Replacing residues in a nanobody against a halobacterial output domain

The starting design was a 117-residue nanobody modelled against a halobacterial output domain-containing protein from Haloarculaceae, with its CDR3 loop and the adjoining framework lying along one of the target's strands. All structures and binding outcomes described here came from computational prediction, and none was measured.

Target sequence: MRTRSMGEPQSASQAVVEAVAARAGVDPLELETPLYDAIDPDELDALLEGTNRGGRSPVEVTLRYNGYMVTVDGDLTVTITE

Starting nanobody: QVQLVESGGGLVQAGGSLRLSCAASGILVSGHAMAWYRQDPGKQRALVARIDRGGIITYDDSVKGRFTISRDNAKNTVHLQMNSLKPEDTAVYYCNADDEDRDIMYWGQGTQVTVSS

A model of the two together, with the target as the first chain:
């Protein structure tokens, strides 16, 4: 059972998967390729992890995932182009 | 942890010069294709200048002869020398690192360049 605390993503990897699934109109489990094929989810989460003080990461990351070009920032905002 | 920190932006009169710097950490500029992109409000980022891992340089036609990209591997920095600036060069400029082996790109937070007439 998913918790309702997931109204906002908790991690960059979760944010990317949820945004792409929503754009594709499917559940995350129906996506054709797992995020791991594009990037290690733990690596992505570490890259965009802000400080433990709540500061945002100064970097943005763009990757190709399930046929989309996906950009995620330290605020966990996901932008999809394609 | 990867960081790209741009600096050197600001307000300058037309015909003036600025030098943008991008300080990288967590990656080596020598191991990536490095680039400067610009972004106008409401538009996608557009390539301005790129230097690949082998040192091949590409410029957008609108900046050829005025802008020069360079890489300093010892300081792990990339620069954009911007000469003969025009008001149409006004934009936010982003440093970009492209890990071509994994098809992953990193972006800095950008630096504003404003060219007044």
């Amino acid at each position: 059972m998913r918790t309702r605390s997931m109204g906002e993503p908790q991690s960059a990897s979760q944010a990317v998967v949820e945004a792409v699934a929503a754009r594709a109109g499917v559940d995350p489990l129906e996506l054709e390729t797992p995020l791991y094929d594009a990037i290690d989810p733990d690596e992505l989460d570490a890259l965009l992890e802000g400080t433990n003080r709540g500061g945002r990461s100064p970097v943005e990351v763009t990757l190709r995932y399930n046929g989309y070009m996906v950009t995620v920032d330290g605020d966990l905002t996901v932008t999809i182009t394609e | 942890q990867v960081q790209l920190v741009e600096s050197g932006g600001g307000l300058v009169q037309a015909g003036g010069s600025l030098r943008l710097s991008c300080a990288a950490s967590g990656i080596l500029v020598s191991g990536h294709a490095m680039a400067w992109y610009r972004q106008d409000p409401g538009k996608q980022r557009a390539l301005v200048a790129r230097i690949d891992r082998g040192g091949i340089i590409t410029y957008d036609d609108s900046v050829k002869g005025r802008f020069t990209i360079s890489r300093d591997n010892a300081k792990n920095t990339v620069h954009l020398q911007m000469n003969s600036l025009k008001p149409e060069d006004t934009a936010v400029y982003y440093c970009n690192a492209d890990d071509e082996d994994r098809d992953i790109m990193y972006w800095g937070q950008g630096t504003q360049v404003t060219v007044s007439s």

Residues are numbered sequentially along each chain, without an antibody numbering scheme, and every replacement was in the nanobody. Nanobody M105 and W107 formed backbone hydrogen bonds with target T62 and E60, respectively, much as neighbouring strands pair in a sheet. In CDR3, I104 rested against target I39, Y106 covered target L47, V59 and V61, and R102 formed a salt bridge with target E43. From the framework, R45 formed a salt bridge with target E60, Q1 and V2 met target L47, and Q109 touched target P58.

The first mutant, D103E, was predicted to boost binding. Both aspartate and glutamate at this CDR3 position only brushed target T62, L63 and R64. Glutamate keeps the negative charge and reaches one carbon farther, but no new contact appeared to explain the gain. The mutant became the best design so far, on which the next was built.

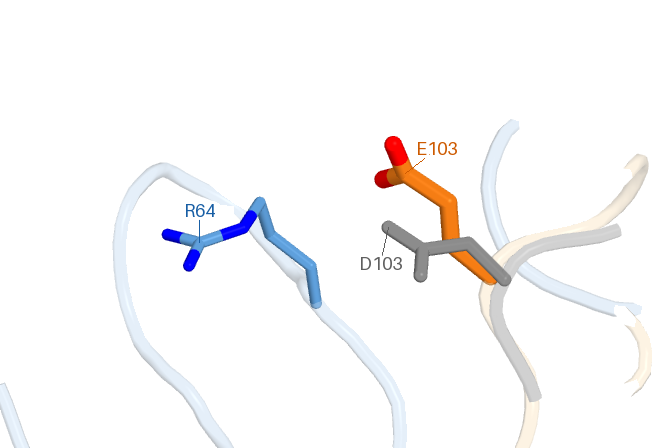
D103E is shown near target R64, with the old side chain gray, the new one orange and target residues blue. The close-ups each come from a single predicted structure, whose polar contacts are dashed; the discussion ignores those that don't recur across predictions.

Y106I was predicted to stabilize the complex and was carried forward. Tyrosine had spanned target L47, V59 and V61, whereas isoleucine kept only V59. Nearby, nanobody I104 gained contact with target V61, and M105 stopped nestling against target T62. A compact aliphatic side chain may fit this nonpolar patch more easily than a large ring, even while touching less of it.

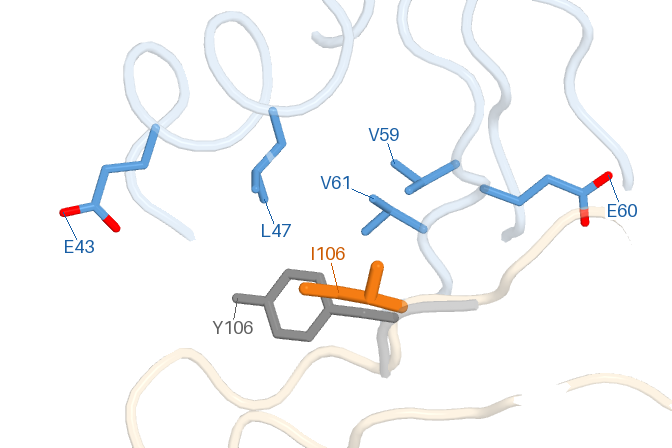
Y106I is shown with target E43, L47, V59, E60 and V61.

With R102P+E103D+I104T, predicted affinity was far lower, and the nanobody could not be placed reliably. The replacements removed the arginine that paired with target E43, reversed the earlier gain at 103, and put a small polar residue where isoleucine had met target I39, V61 and L63. Proline also restricts the backbone. Any of these could have contributed.

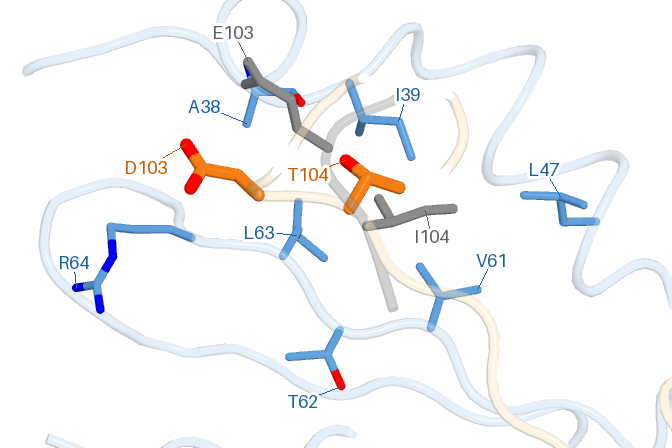
I104T and E103D are shown with target A38, I39, L47, V61, T62, L63 and R64.

I104M left predicted affinity essentially unchanged. Methionine kept target I39 and V61, gave up L63 and reached the helix residues E43 and L44. Nanobody R102 also settled against target E43, and I106 against target L47. The wider reach brought no evident advantage here, so the best design so far retained isoleucine.

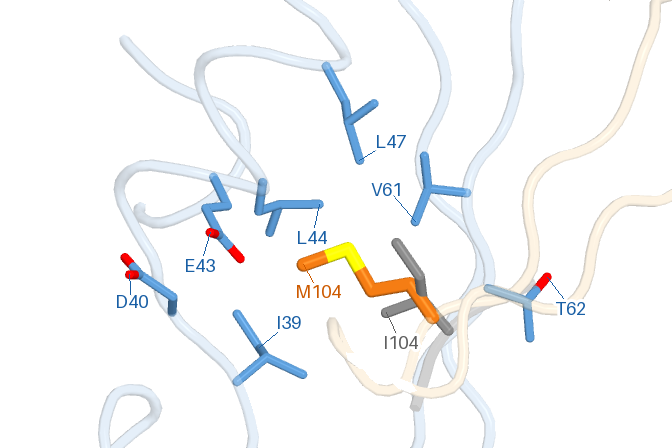
I104M is shown with target I39, D40, E43, L44, L47, V61 and T62.

I106E was predicted to destabilize the complex greatly, leaving no trustworthy binding arrangement. Isoleucine had lain against target V59. A carboxylate in its place would have to shed water among nonpolar side chains with no positive partner, a likely reason for the loss.

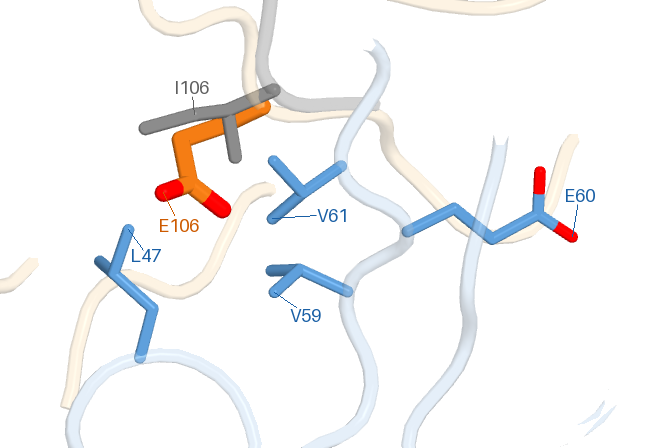
I106E, laid onto the earlier design's pose, is shown with target L47, V59, E60 and V61.

For L28T+R102Q+I104M, predicted affinity was higher, and this mutant became the best design so far. Position 28, in CDR1, had no persistent target contact before or after. Q102 gave up the salt bridge and only grazed target A38, I39, D40 and E43. M104 lay among target I39, E43, L44, L47 and V61, while nanobody I106 gained target L47 and W107 gained target V61. Since I104M alone had been neutral, the gain probably involved one or both of the other replacements, perhaps acting together with methionine.

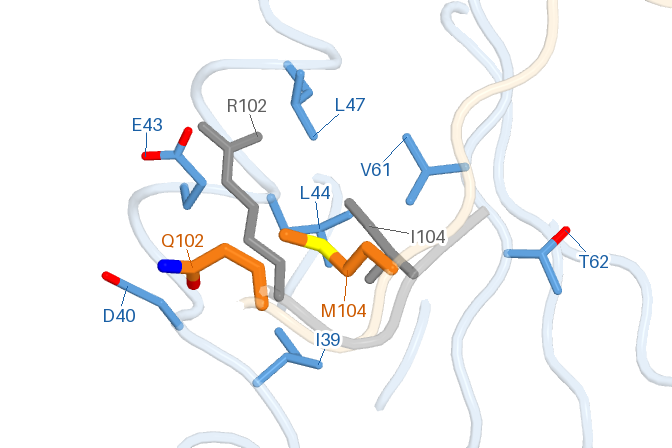
I104M and R102Q are shown with target I39, D40, E43, L44, L47, V61 and T62.

E103D+M104I+I106Y, which restored three starting residues, was predicted to diminish binding sharply. D103 formed a salt bridge with target R64, and Y106 again covered target L47, V59 and V61. However, I104 reached only target I39, and W107 lost target V61. The new salt bridge evidently could not offset the other changes, among them much sparser nonpolar contact at 104.

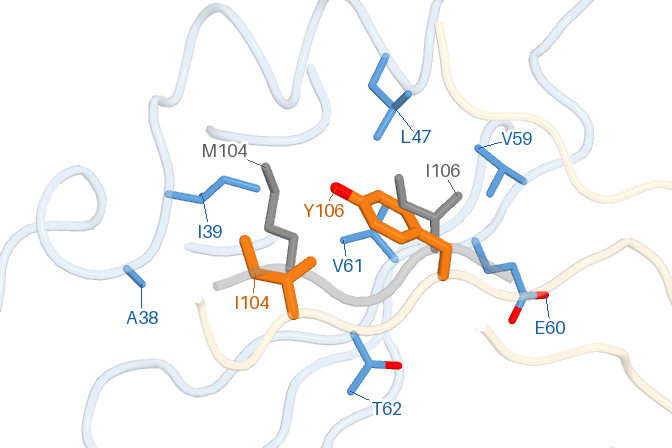
M104I and I106Y are shown with target A38, I39, L47, V59, E60, V61 and T62.

Predicted affinity was also much lower for E103I. Like glutamate, isoleucine made only glancing contacts, but its neighbours changed. M104 lost target L44, and nanobody D99 came close to the similarly charged target E43, although Q102 gained a hydrogen bond to the backbone of target D40. A branched, nonpolar residue at 103 may have shifted the loop unfavorably.

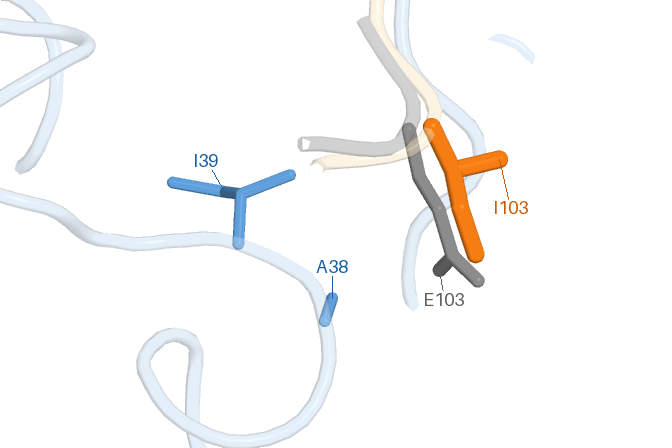
E103I is shown with target A38 and I39.

E103I+M104I+I106V was predicted to destabilize the complex severely, and no dependable placement emerged. It repeated E103I, already costly alone, and shortened both side chains that had met target L47. The separate effects of the replacements at 104 and 106 could not be resolved.

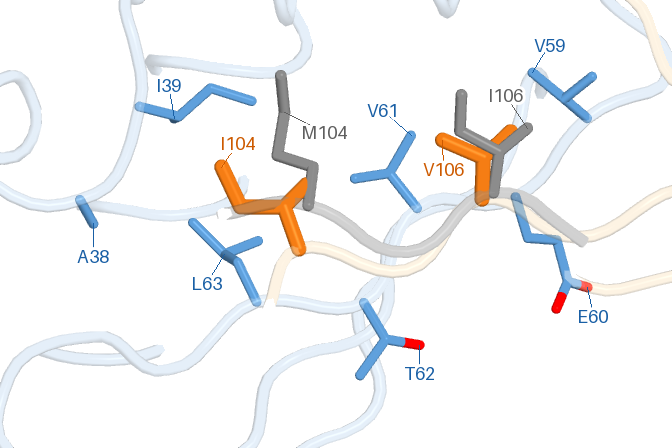
M104I and I106V are shown with target A38, I39, V59, E60, V61, T62 and L63.

H32L, in CDR1, was predicted to diminish binding. Neither histidine nor leucine made lasting contact with the target, yet M104 lost target L44. Histidine may help support the conformation of CDR3, though the contacts did not establish this.

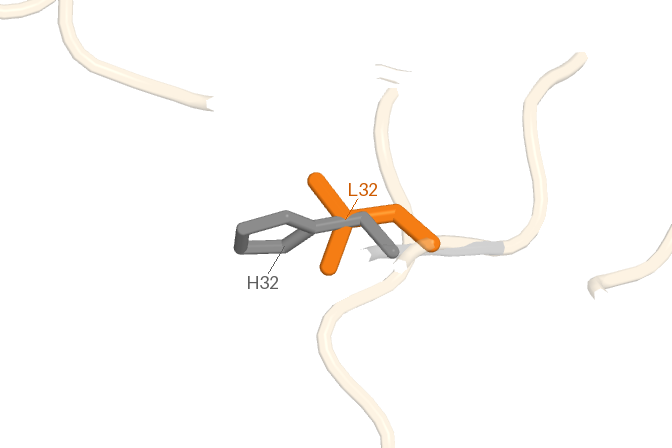
H32L is shown with no target residue close enough to be drawn.

With M105N, predicted affinity was far lower. The backbone hydrogen bond to target T62 survived, and Q102 gained contact with target I39 and the backbone of target D40. However, W107 lost target V61, and nanobody D99 approached the negative charge of target E43. The methionine side chain may therefore help position the loop in a way that short, polar asparagine cannot.

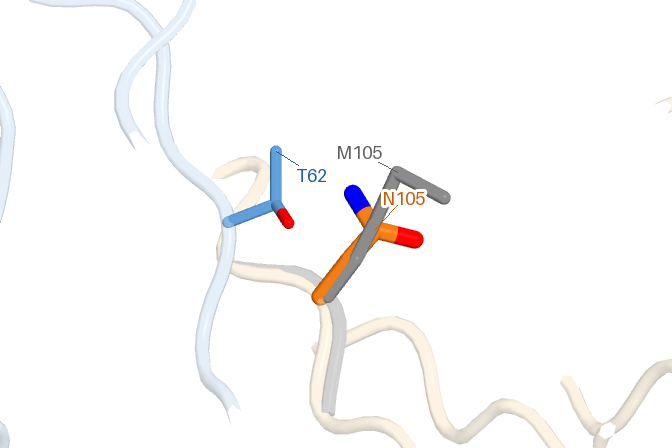
M105N is shown with target T62.

M104L was predicted to destabilize the complex. Leucine retained target I39 and V61 but lost the helix residues E43, L44 and L47, and nanobody I106 also lost target L47. Both side chains are hydrophobic, so shape was the likelier cause: in this design, unbranched methionine seemed better able to extend between the target's strand and helix.

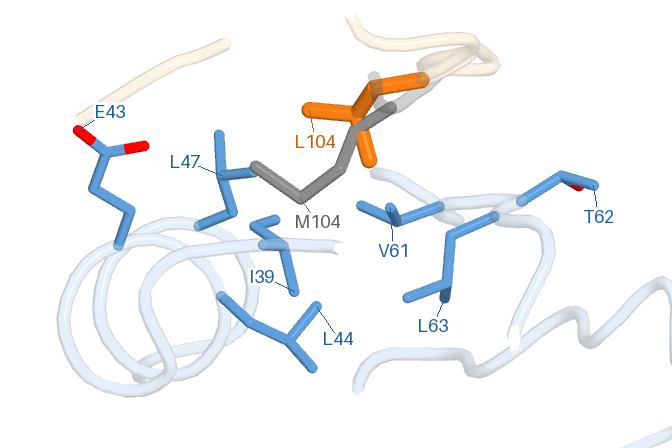
M104L is shown with target I39, E43, L44, L47, V61, T62 and L63.

M105E was predicted to diminish binding greatly. Again the backbone bond to target T62 remained, while M104 lost target L44 and W107 lost target V61. As with asparagine, a polar side chain at 105 appeared to loosen the neighbouring hydrophobic contacts even with the strand pairing intact.

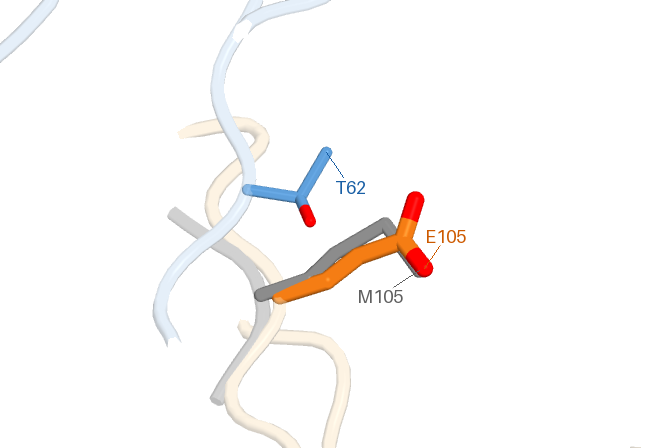
M105E is shown with target T62.

For E103L+M105F+I106D, predicted affinity was much lower, with no reliable docking arrangement. Aspartate replaced the isoleucine that had met target L47 and V59, echoing I106E, and leucine made 103 nonpolar, echoing E103I. With those plausible liabilities present, the mutant said little about phenylalanine at 105.

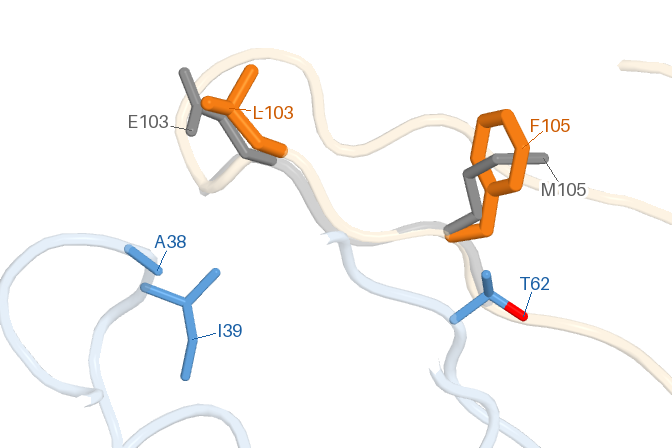
E103L and M105F, laid onto the earlier design's pose, are shown with target A38, I39 and T62.

I106Y on its own was predicted to destabilize the complex strongly. Isoleucine had touched target L47 and V59, whereas the tyrosine mutant could not be positioned with confidence. This agreed with the earlier gain from Y106I and suggested that the ring was hard to accommodate, perhaps especially with M104 also reaching target L47.

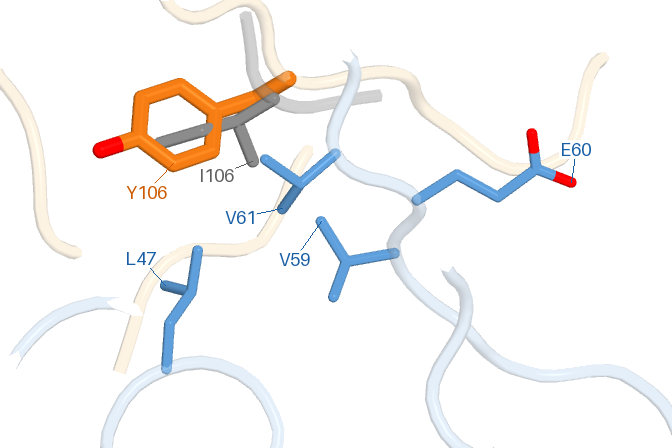
I106Y is shown with target L47, V59, E60 and V61.

Q102E+M105L+I106L was predicted to diminish binding steeply. E102 lay against target E43, bringing two negative charges together. L105 kept the backbone bond and added close contact with target T62, while L106 kept target L47 but lost V59. M104 also lost target L44, and W107 lost target V61. Charge repulsion and looser nonpolar contacts were both plausible causes.

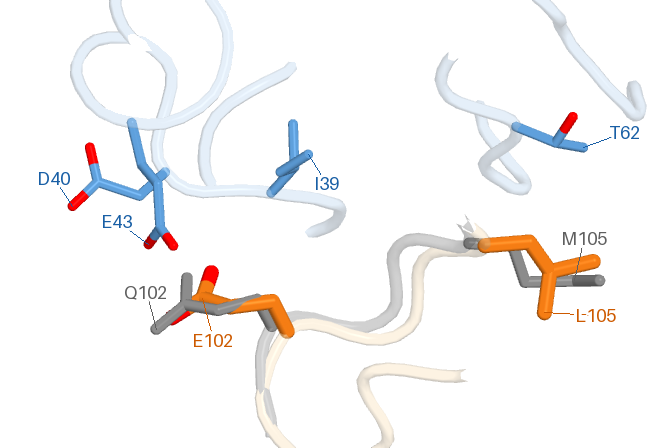
Q102E and M105L are shown with target I39, D40, E43 and T62.

M104S+M105L+I106L gave far lower predicted affinity and no credible bound arrangement. Serine is too short and polar to reproduce methionine's contacts with target I39, L44, L47 and V61. The two leucines had also been present in the preceding mutant, however, so serine could not be singled out.

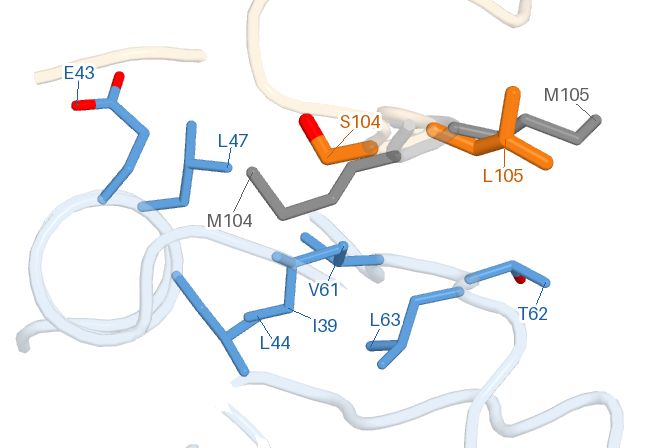
M104S and M105L, laid onto the earlier design's pose, are shown with target I39, E43, L44, L47, V61, T62 and L63.

S30G+I56S+E103R was predicted to boost binding and was kept. Positions 30 in CDR1 and 56 in CDR2 had no sustained target contact before or after. Where glutamate had only skimmed the surface, R103 rested against target A38 and hydrogen-bonded to its backbone. A long, positive side chain could also suit the acidic surroundings of target D37 and D40. Arginine offered the most direct explanation, but it was never tested alone.

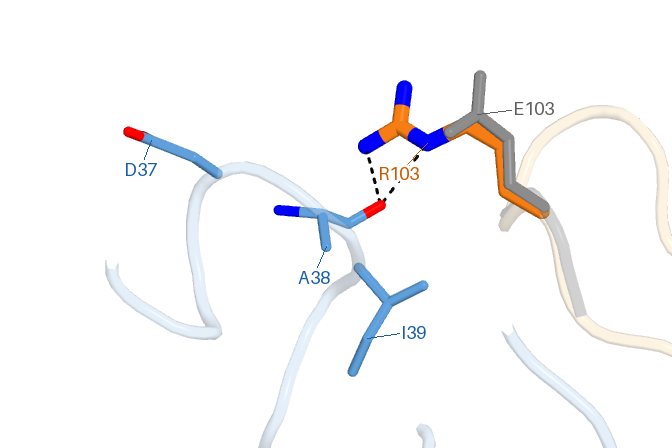
E103R is shown with target D37, A38 and I39.

This last mutant was the best design overall, with a confidently modelled interface and far higher predicted affinity than the start. Relative to the starting nanobody, it carried L28T+S30G+I56S+R102Q+D103R+I104M+Y106I.

Final nanobody: QVQLVESGGGLVQAGGSLRLSCAASGITVGGHAMAWYRQDPGKQRALVARIDRGGSITYDDSVKGRFTISRDNAKNTVHLQMNSLKPEDTAVYYCNADDEDQRMMIWGQGTQVTVSS

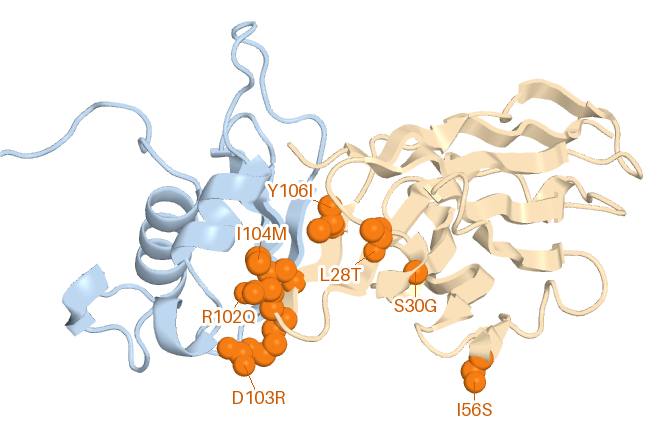
The whole final complex is shown with the target pale blue, the nanobody pale orange and the side chains that differ from the start as orange spheres.

Taken together, the predictions favored a binder that paired with the target's strand and filled the nonpolar patch beside it. Nanobody M105 and W107 supplied the backbone bonds to target T62 and E60, supported by the salt bridge from R45 to target E60 and by V2 and Q3 against target L47 and P58. The patch was best served by long, flexible methionine at 104, reaching target I39, E43, L44, L47 and V61, and compact isoleucine at 106, against target L47 and V59. Methionine was also preferred at 105. At the edge, the favored design had neutral glutamine at 102, beside target E43, and a long polar side chain at 103, where arginine reached target A38.

The predictions argued against tyrosine or an acidic residue at 106, asparagine or glutamate at 105, leucine at 104, isoleucine at 103 and leucine in place of H32. A negative charge at 102 was also suspect, though it was tried only in combination. Neither an extra salt bridge nor an intact backbone bond was enough to preserve predicted binding in mutants whose hydrophobic contacts had loosened.